User: A phenylalanine on one of the target's strands lies under this 85-residue minibinder, in a site made mostly of loops. The target is a Streptomyces killer toxin-like beta/gamma crystallin domain-containing protein from Actinomycetes, possibly a single domain of it.

Target sequence: MSLTKSRRRKTLQLTGTALGALVLTVATSGAAQANPMQAECSTTGAYGYVYSDWYGSDTRIDFSMTFTDMLADGHHVRARLVTTDVNNVRKNWPWHYNYGGNNTSVDVNSYATNSSGIFNWGIQVARYEGDTYLNSCTNWIV

Starting binder: VSEPIRALERRLRNLFLDILEENRERYPGITLEGFLEFAEEFLRAPPEEFERLRERMGRAGFPEIAANMIVLYVRGYRFLERKEQ

Modelled complex:
Amino acid sequence: MSLTKSRRRKTLQLTGTALGALVLTVATSGAAQANPMQAECSTTGAYGYVYSDWYGSDTRIDFSMTFTDMLADGHHVRARLVTTDVNNVRKNWPWHYNYGGNNTSVDVNSYATNSSGIFNWGIQVARYEGDTYLNSCTNWIV
Amino acid sequence: VSEPIRALERRLRNLFLDILEENRERYPGITLEGFLEFAEEFLRAPPEEFERLRERMGRAGFPEIAANMIVLYVRGYRFLERKEQ
Repeated sequence: MSLTKSRRRKTLQLTGTALGALVLTVATSGAAQANPMQAECSTTGAYGYVYSDWYGSDTRIDFSMTFTDMLADGHHVRARLVTTDVNNVRKNWPWHYNYGGNNTSVDVNSYATNSSGIFNWGIQVARYEGDTYLNSCTNWIV
Repeated sequence: VSEPIRALERRLRNLFLDILEENRERYPGITLEGFLEFAEEFLRAPPEEFERLRERMGRAGFPEIAANMIVLYVRGYRFLERKEQ
């Protein structure tokens, strides 16, 4: 699954593809600061990605995140935004949860703010049994 | 130029050199000099030109992560510049 390549070409828009009609903001996108970036990762039984048209604020990111349970074993999947500030200090943002079981996905549209600036960002996807950690992956846009 | 900004520049340079060292066969046409020239172009450009600059980087053979590095650099540069007022 290579969402990175396709979705980024469309930044120009998602928005530039099938998107063109729906996002009639195309006329405004000349002034819009579109700069889409995406990070994704896979680990045993879980996959996820985070996406943003991130440019307008150096202290805020508005993001979309999707994460998928890929094993029928009764364990749940979690995902969270991860960021670093301009001093390279990492912050792990709150978990989002998928208890839906195999072949289910959760979609999140949210934001994060940090007055120390947001430099790098990405996603951590993890599998848990109750509160017991099993496995995870993390990936950053850089 | 302030020391925090110089440190950010060094970080940008080192991140790209890591990619070049690990992927020389995969991206044979890219150089540090070309990368830094693009970084200067992005820094001077308004955000509405970034899409075009990313497309030019792609045509020059740079991976998407290289353009991402530059965008992070520009954001960090402008953040630090604002804080230093």

How do they meet?

Expert: Every structure and binding outcome here comes from computation, with nothing measured in an assay. The binder's fourth helix sets Asn68 against target Met37 and Ile141, Leu72 against target Phe119 and its neighbours, and Phe79 among the target's loops. Binder Arg82 forms a salt bridge with target Asp58, while the third helix meets target Tyr55 and Asn35. Each round alters the working design, meaning the best so far.

User: Does Glu51Pro + Gly76Ala make the binder less effective?

Expert: No, it is predicted to bind more effectively, and both substitutions are kept. In helix 3, Glu51 has no stable contact, whereas Pro51 grazes target Tyr55. In helix 4, Gly76 only brushes target Val86, whereas Ala76 rests on target Phe119. Small nonpolar groups beside aromatic rings may outweigh what the shifted binder gives up: the hydrogen bond from its Arg54 to target Asn35, and the contact of its Arg75 with target Asp58.

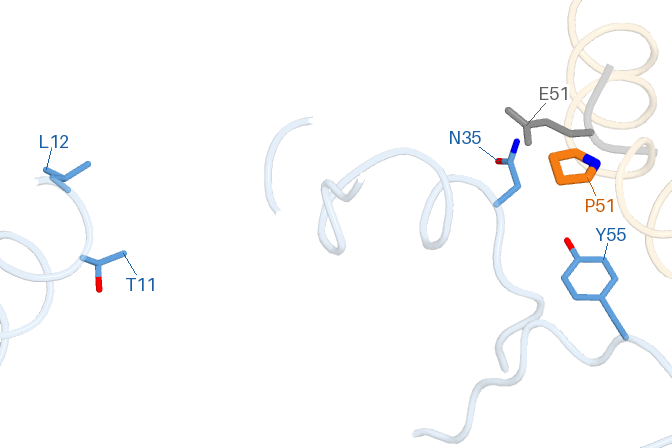
Glu51Pro, with the old side chain gray, the new one orange, and target Thr11, Leu12, Asn35 and Tyr55 blue. Only one of the repeated predictions is pictured each time, with dashes for its possible hydrogen bonds; a bond that most other predictions lack is treated as absent in the text.

User: Would Pro47Thr + Phe79Thr hurt how the binder sticks?

Expert: Yes, it is predicted to hurt badly. Either residue at binder position 47, in helix 3, touches target Tyr55. Phe79, however, spreads across target Asp58, Thr59, Val86, Ser116 and Gly117, while Thr79 has just a hydrogen bond to the Asp58 backbone. Losing the ring's broad coverage is the likelier cause, though the two changes are not separated.

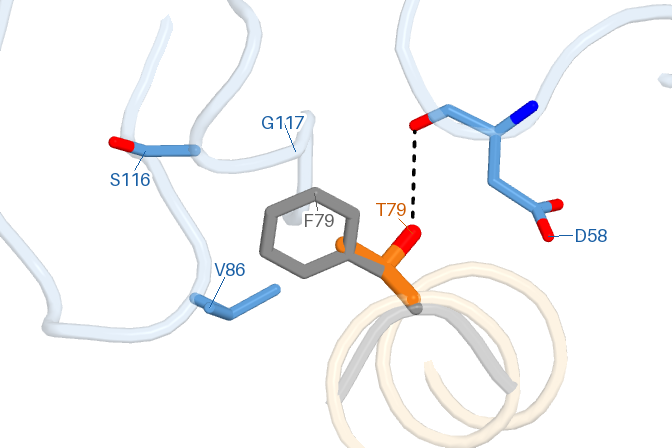
Phe79Thr near target Asp58, Val86, Ser116 and Gly117, with the old binder overlaid on the new pose.

User: What is Asn68Glu + Arg75Leu likely to do to binding?

Expert: It is expected to diminish it greatly. In the working design, Asn68 lies against target Met37 and hydrogen-bonds to the Ile141 backbone, while Arg75 lies against target Trp54 and bonds to the Ser57 backbone. Neither new side chain can donate a hydrogen bond, which may matter, but the variant cannot be placed reliably, so its contacts are unknown.

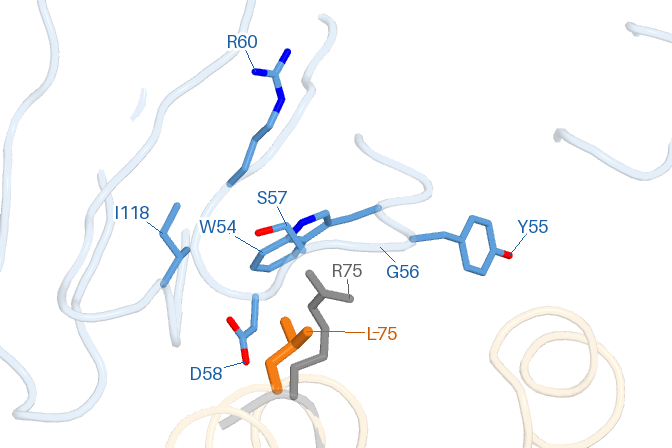
Arg75Leu near target Trp54, Ser57 and Asp58, with the variant overlaid on the earlier pose.

User: Does Leu72Ile + Arg75Leu render the binder less effective?

Expert: No, more effective by prediction, and both join the working design. Ile72 keeps leucine's contacts with target Phe119, Asn120, Ile141 and Val142. Leu75 exchanges arginine's partners for target Asp58 and Phe119. As the binder shifts, its Phe79 also reaches Phe119, and target Tyr55 gains a hydrogen bond from binder Arg54 and contact with binder Val71. Fuller nonpolar cover of the two target rings plausibly helps. Since Leu75 is tolerated here, Asn68Glu becomes the main suspect in the previous round.

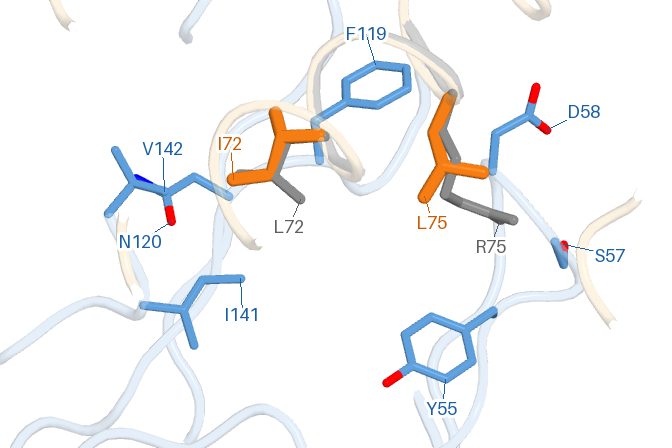
Leu72Ile + Arg75Leu near target Asp58, Phe119, Asn120 and Ile141, with the old binder overlaid on the new pose.

User: Would Leu15Ile + Phe79Trp hurt binding?

Expert: Yes, it is expected to hurt. Binder position 15, in helix 1, has no lasting contact either way. Trp79 keeps most of phenylalanine's partners but misses target Ser115. Binder Pro47 also leaves target Tyr55, and binder Leu80 leaves target Val86. The larger ring may nudge the binder out of its seat.

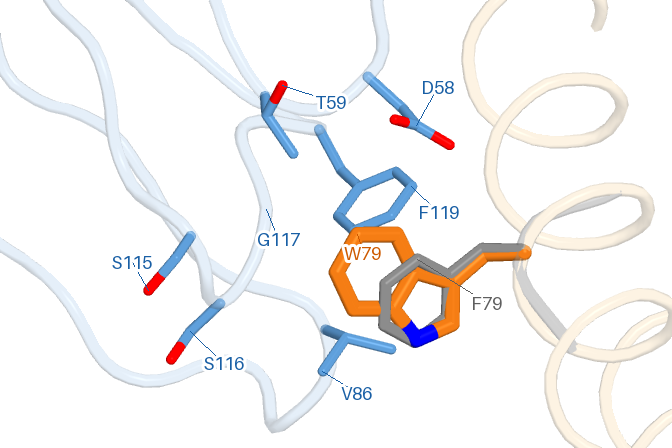
Phe79Trp near target Asp58, Val86, Ser115 and Phe119, with the old binder overlaid on the new pose.

User: What is the likely effect of Arg59Tyr + Val71Ala?

Expert: Binding is predicted to be much weaker. Neither residue at binder position 59, in helix 3, holds on to the target. In helix 4, Val71 spans target Met37 and Tyr55, whereas Ala71 meets target Trp54 instead, and binder Arg54 loses its hydrogen bond to Tyr55. Alanine may be too small to fill valine's space.

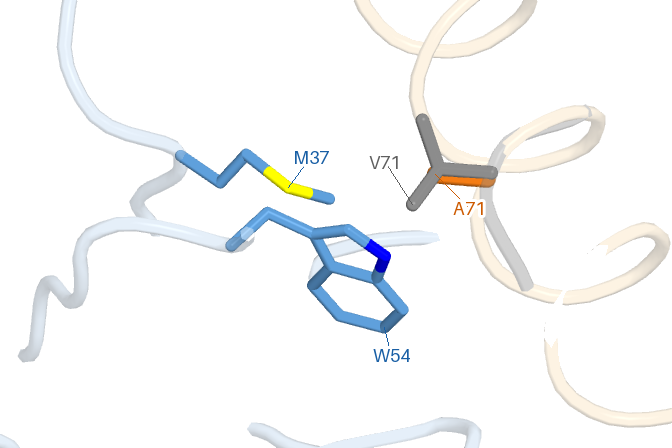
Val71Ala near target Met37 and Trp54, with the old binder overlaid on the new pose.

User: Does Arg54Ile + Leu75Met make the binder less effective?

Expert: Yes, it is modelled as less effective. Binder Arg54 hydrogen-bonds to target Tyr55 and the Asn35 backbone; Ile54 still leans on Tyr55 but makes neither bond. Met75 adds target Trp54 and Ser57 to leucine's contacts, while binder Phe79 loses its backbone hydrogen bond to target Asp58. The extra packing apparently cannot repay the lost bonds.

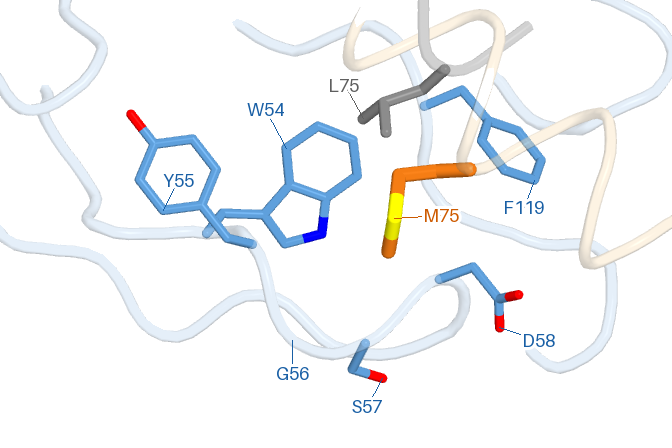
Leu75Met near target Trp54, Ser57, Asp58 and Phe119.

User: Would Glu33Gln + Arg78Phe loosen the binder's hold?

Expert: Yes, severely, according to the prediction. In helix 2, Glu33 skims target Arg7, and Gln33 has no regular partner. In helix 4, Arg78 lightly touches target Asp58, but Phe78 meets target Leu19, with the binder docked differently. Replacing a charge with an exposed oily ring may encourage that other arrangement.

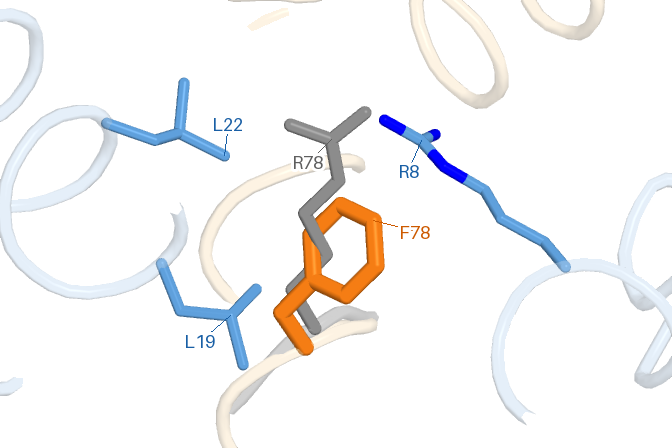
Arg78Phe near target Arg8, Leu19 and Leu22, with the old binder overlaid on the new pose.

User: What is Phe79Leu + Arg82Lys likely to do?

Expert: It is expected to diminish binding. Lys82 preserves the salt bridge to target Asp58. Leu79 keeps target Asp58, Ser116 and Phe119 but loses Thr59, Val86, Ser115 and Gly117, suggesting that these loops suit a broad, flat ring better than a smaller branched chain.

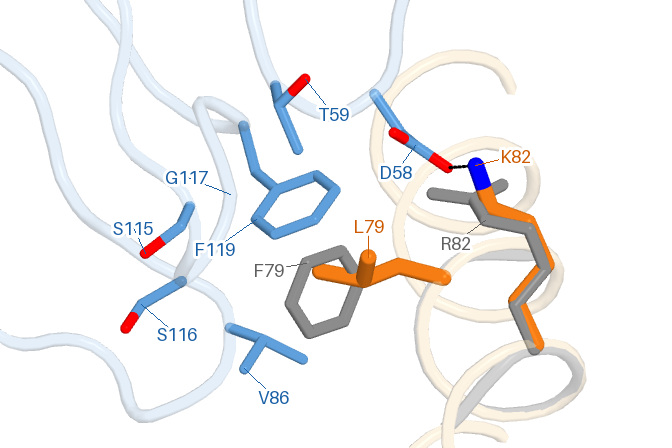
Phe79Leu + Arg82Lys near target Asp58, Val86, Ser116 and Phe119, with the old binder overlaid on the new pose.

User: Does Ile19Phe + Ile70Leu leave the binder less effective?

Expert: No, it is predicted to be more effective, and both are carried forward. Binder positions 19, in helix 1, and 70, in helix 4, make no sustained target contact before or after. The binder shifts, however, and its Leu15 now reaches target Val142. Repacking between the helices could be responsible, but that is an inference, and neither substitution can be credited alone.

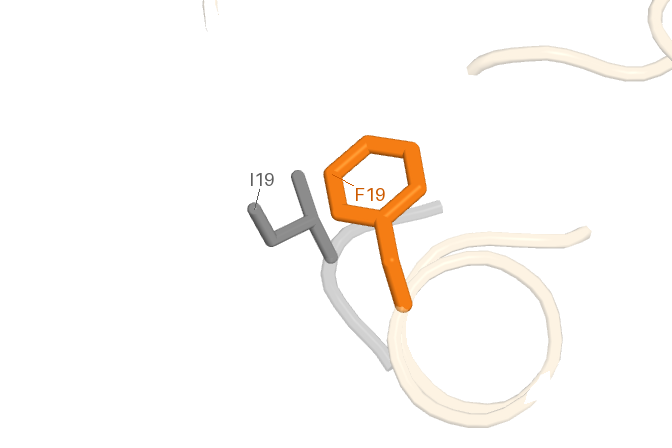
Ile19Phe, with no target residue near enough to draw.

User: Would Phe62Leu + Met69Tyr hurt how it sticks?

Expert: Yes, it is predicted to hurt. Binder position 62, in a loop, has no settled contact in either form. Tyr69, in helix 4, meets target Val142 as methionine does, but binder Leu15 loses that same valine and binder Val71 loses target Tyr55. A rigid ring may crowd a spot where flexible methionine fits.

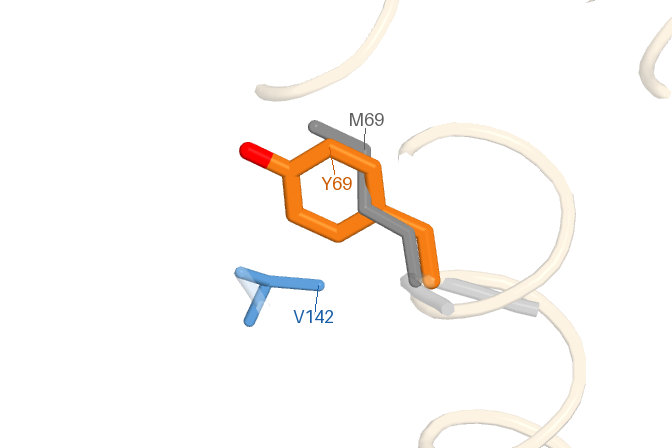
Met69Tyr beside target Val142.

User: What should Phe50Tyr + Arg59His do to binding?

Expert: Likely nothing, by the prediction, so the working design stays. In helix 3, either ring at position 50 rests on target Tyr55, and position 59 still lacks a stable partner. The added hydroxyl seems to be tolerated without offering anything.

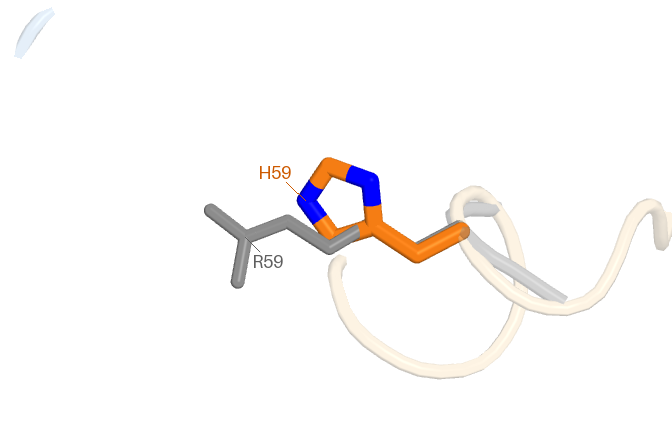
Arg59His, with the old binder overlaid on the new pose and no target residue near enough to draw.

User: Does Gly29Glu + Asn68Leu render the binder less effective?

Expert: Yes, far less effective in the prediction. Binder loop position 29 has no persistent contact either way. Leu68 keeps target Met37 but loses both packing and the backbone hydrogen bond at target Ile141. Binder Pro47 and Pro51 also leave target Tyr55, and binder Ile72 leaves target Asn120. Asparagine's amide probably positions the helix, although replacing a loop glycine could also strain the fold.

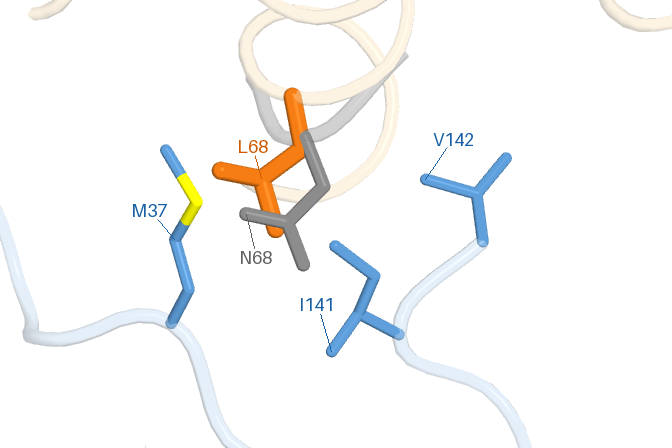
Asn68Leu near target Met37, Ile141 and Val142.

User: Would Pro51Glu + Ile72Thr hurt binding?

Expert: Yes, it is expected to weaken it. Pro51 sits against target Tyr55, while the restored glutamate only grazes target Ala34. Thr72 retains target Phe119 but loses Asn120, Ile141 and Val142, and binder Arg54 no longer bonds to target Tyr55. Both substitutions remove nonpolar surface, so either could contribute.

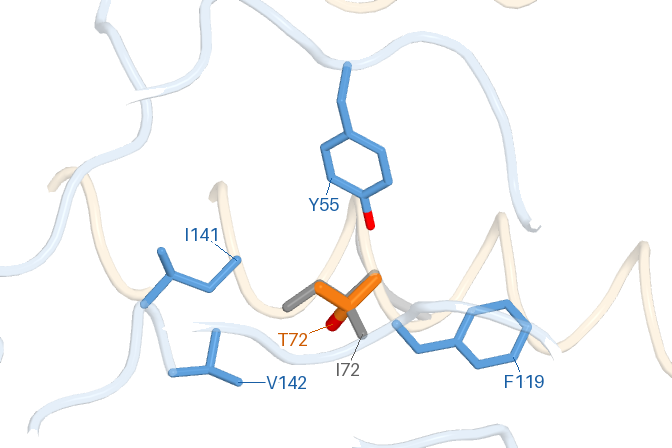
Ile72Thr near target Tyr55, Phe119, Ile141 and Val142, with the old binder overlaid on the new pose.

User: What is Asn68Phe + Phe79Lys likely to do?

Expert: It is predicted to diminish binding sharply. No dependable placement emerges, so only the old contacts can guide an explanation. The pair removes both the amide that bonds to target Ile141 and the ring that covers target Val86, Phe119 and nearby loops, perhaps freeing helix 4 at two points.

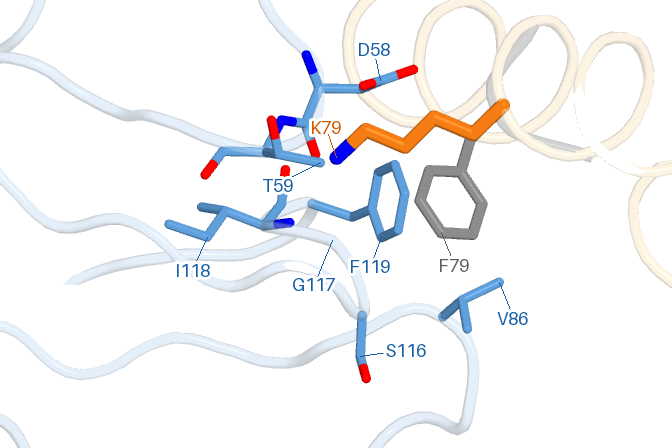
Phe79Lys near target Asp58, Val86 and Phe119, with the variant overlaid on the earlier pose.

User: Does Pro47Gly + Ile72Lys make the binder less effective?

Expert: Yes, predicted binding is far weaker. Gly47 keeps only a trace of proline's contact with target Tyr55. Lys72 hydrogen-bonds to target Asn120 and still touches Ile141, but gives up Phe119 and Val142. A charge probably suits this largely nonpolar patch poorly, and glycine may also loosen helix 3.

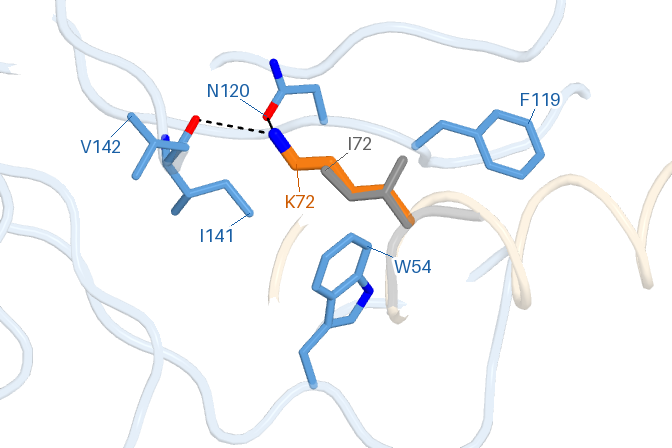
Ile72Lys near target Phe119, Asn120, Ile141 and Val142, with the old binder overlaid on the new pose.

User: Would Leu15Met + Glu37Leu hurt how it sticks?

Expert: No, no real effect is expected, and neither is kept. Met15 touches target Val142 just as leucine does, so either nonpolar chain seems adequate. Binder position 37, in helix 2, has no steady partner before or after.

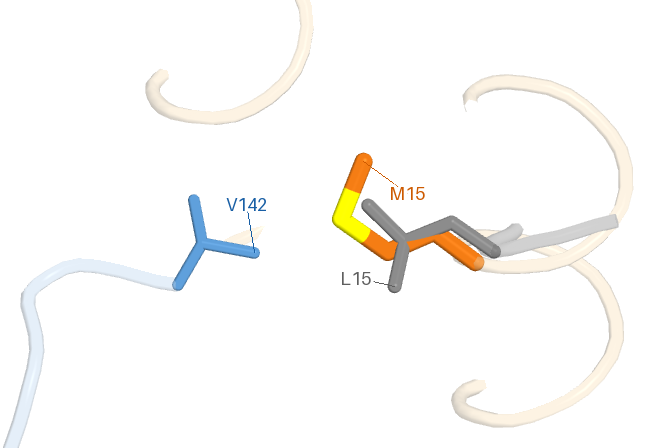
Leu15Met beside target Val142.

User: Which design comes out best overall?

Expert: The one carrying Ile19Phe + Glu51Pro + Ile70Leu + Leu72Ile + Arg75Leu + Gly76Ala. It is predicted to bind far better than the start, and its interface is modelled with confidence.

Final sequence: VSEPIRALERRLRNLFLDFLEENRERYPGITLEGFLEFAEEFLRAPPEEFPRLRERMGRAGFPEIAANMLVIYVLAYRFLERKEQ

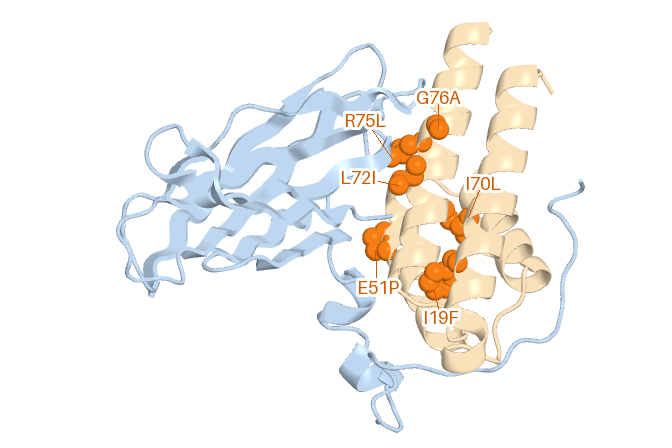
The whole final complex, with the target pale blue, the binder pale orange, and side chains that differ from the start as orange spheres.

User: What does this target want from a binder?

Expert: The predictions favor a mostly nonpolar helix face around target Phe119, though the paired substitutions make each position's preference an inference. On the binder, that means isoleucine or leucine at 72, leucine at 75, a small alanine at 76 and phenylalanine at 79. Binder Val71 bridges target Met37 and Tyr55. Prolines at 47 and 51 and an aromatic ring at 50 gather around that tyrosine, while binder Leu15, Ile65 and Met69 cover target Val142.

They also favor a few well-placed polar groups: binder Asn68 for the target's Ile141 backbone, Arg54 for target Asn35 and Tyr55, and a positive charge at 82 for target Asp58. Away from the interface, binder Phe19 and Leu70 are favored together.

The designs they disfavor replace Asn68 or Arg54, put a polar or charged residue at 72, shrink Val71, add a ring at 69 or 78, or exchange Phe79 for something smaller, larger or charged.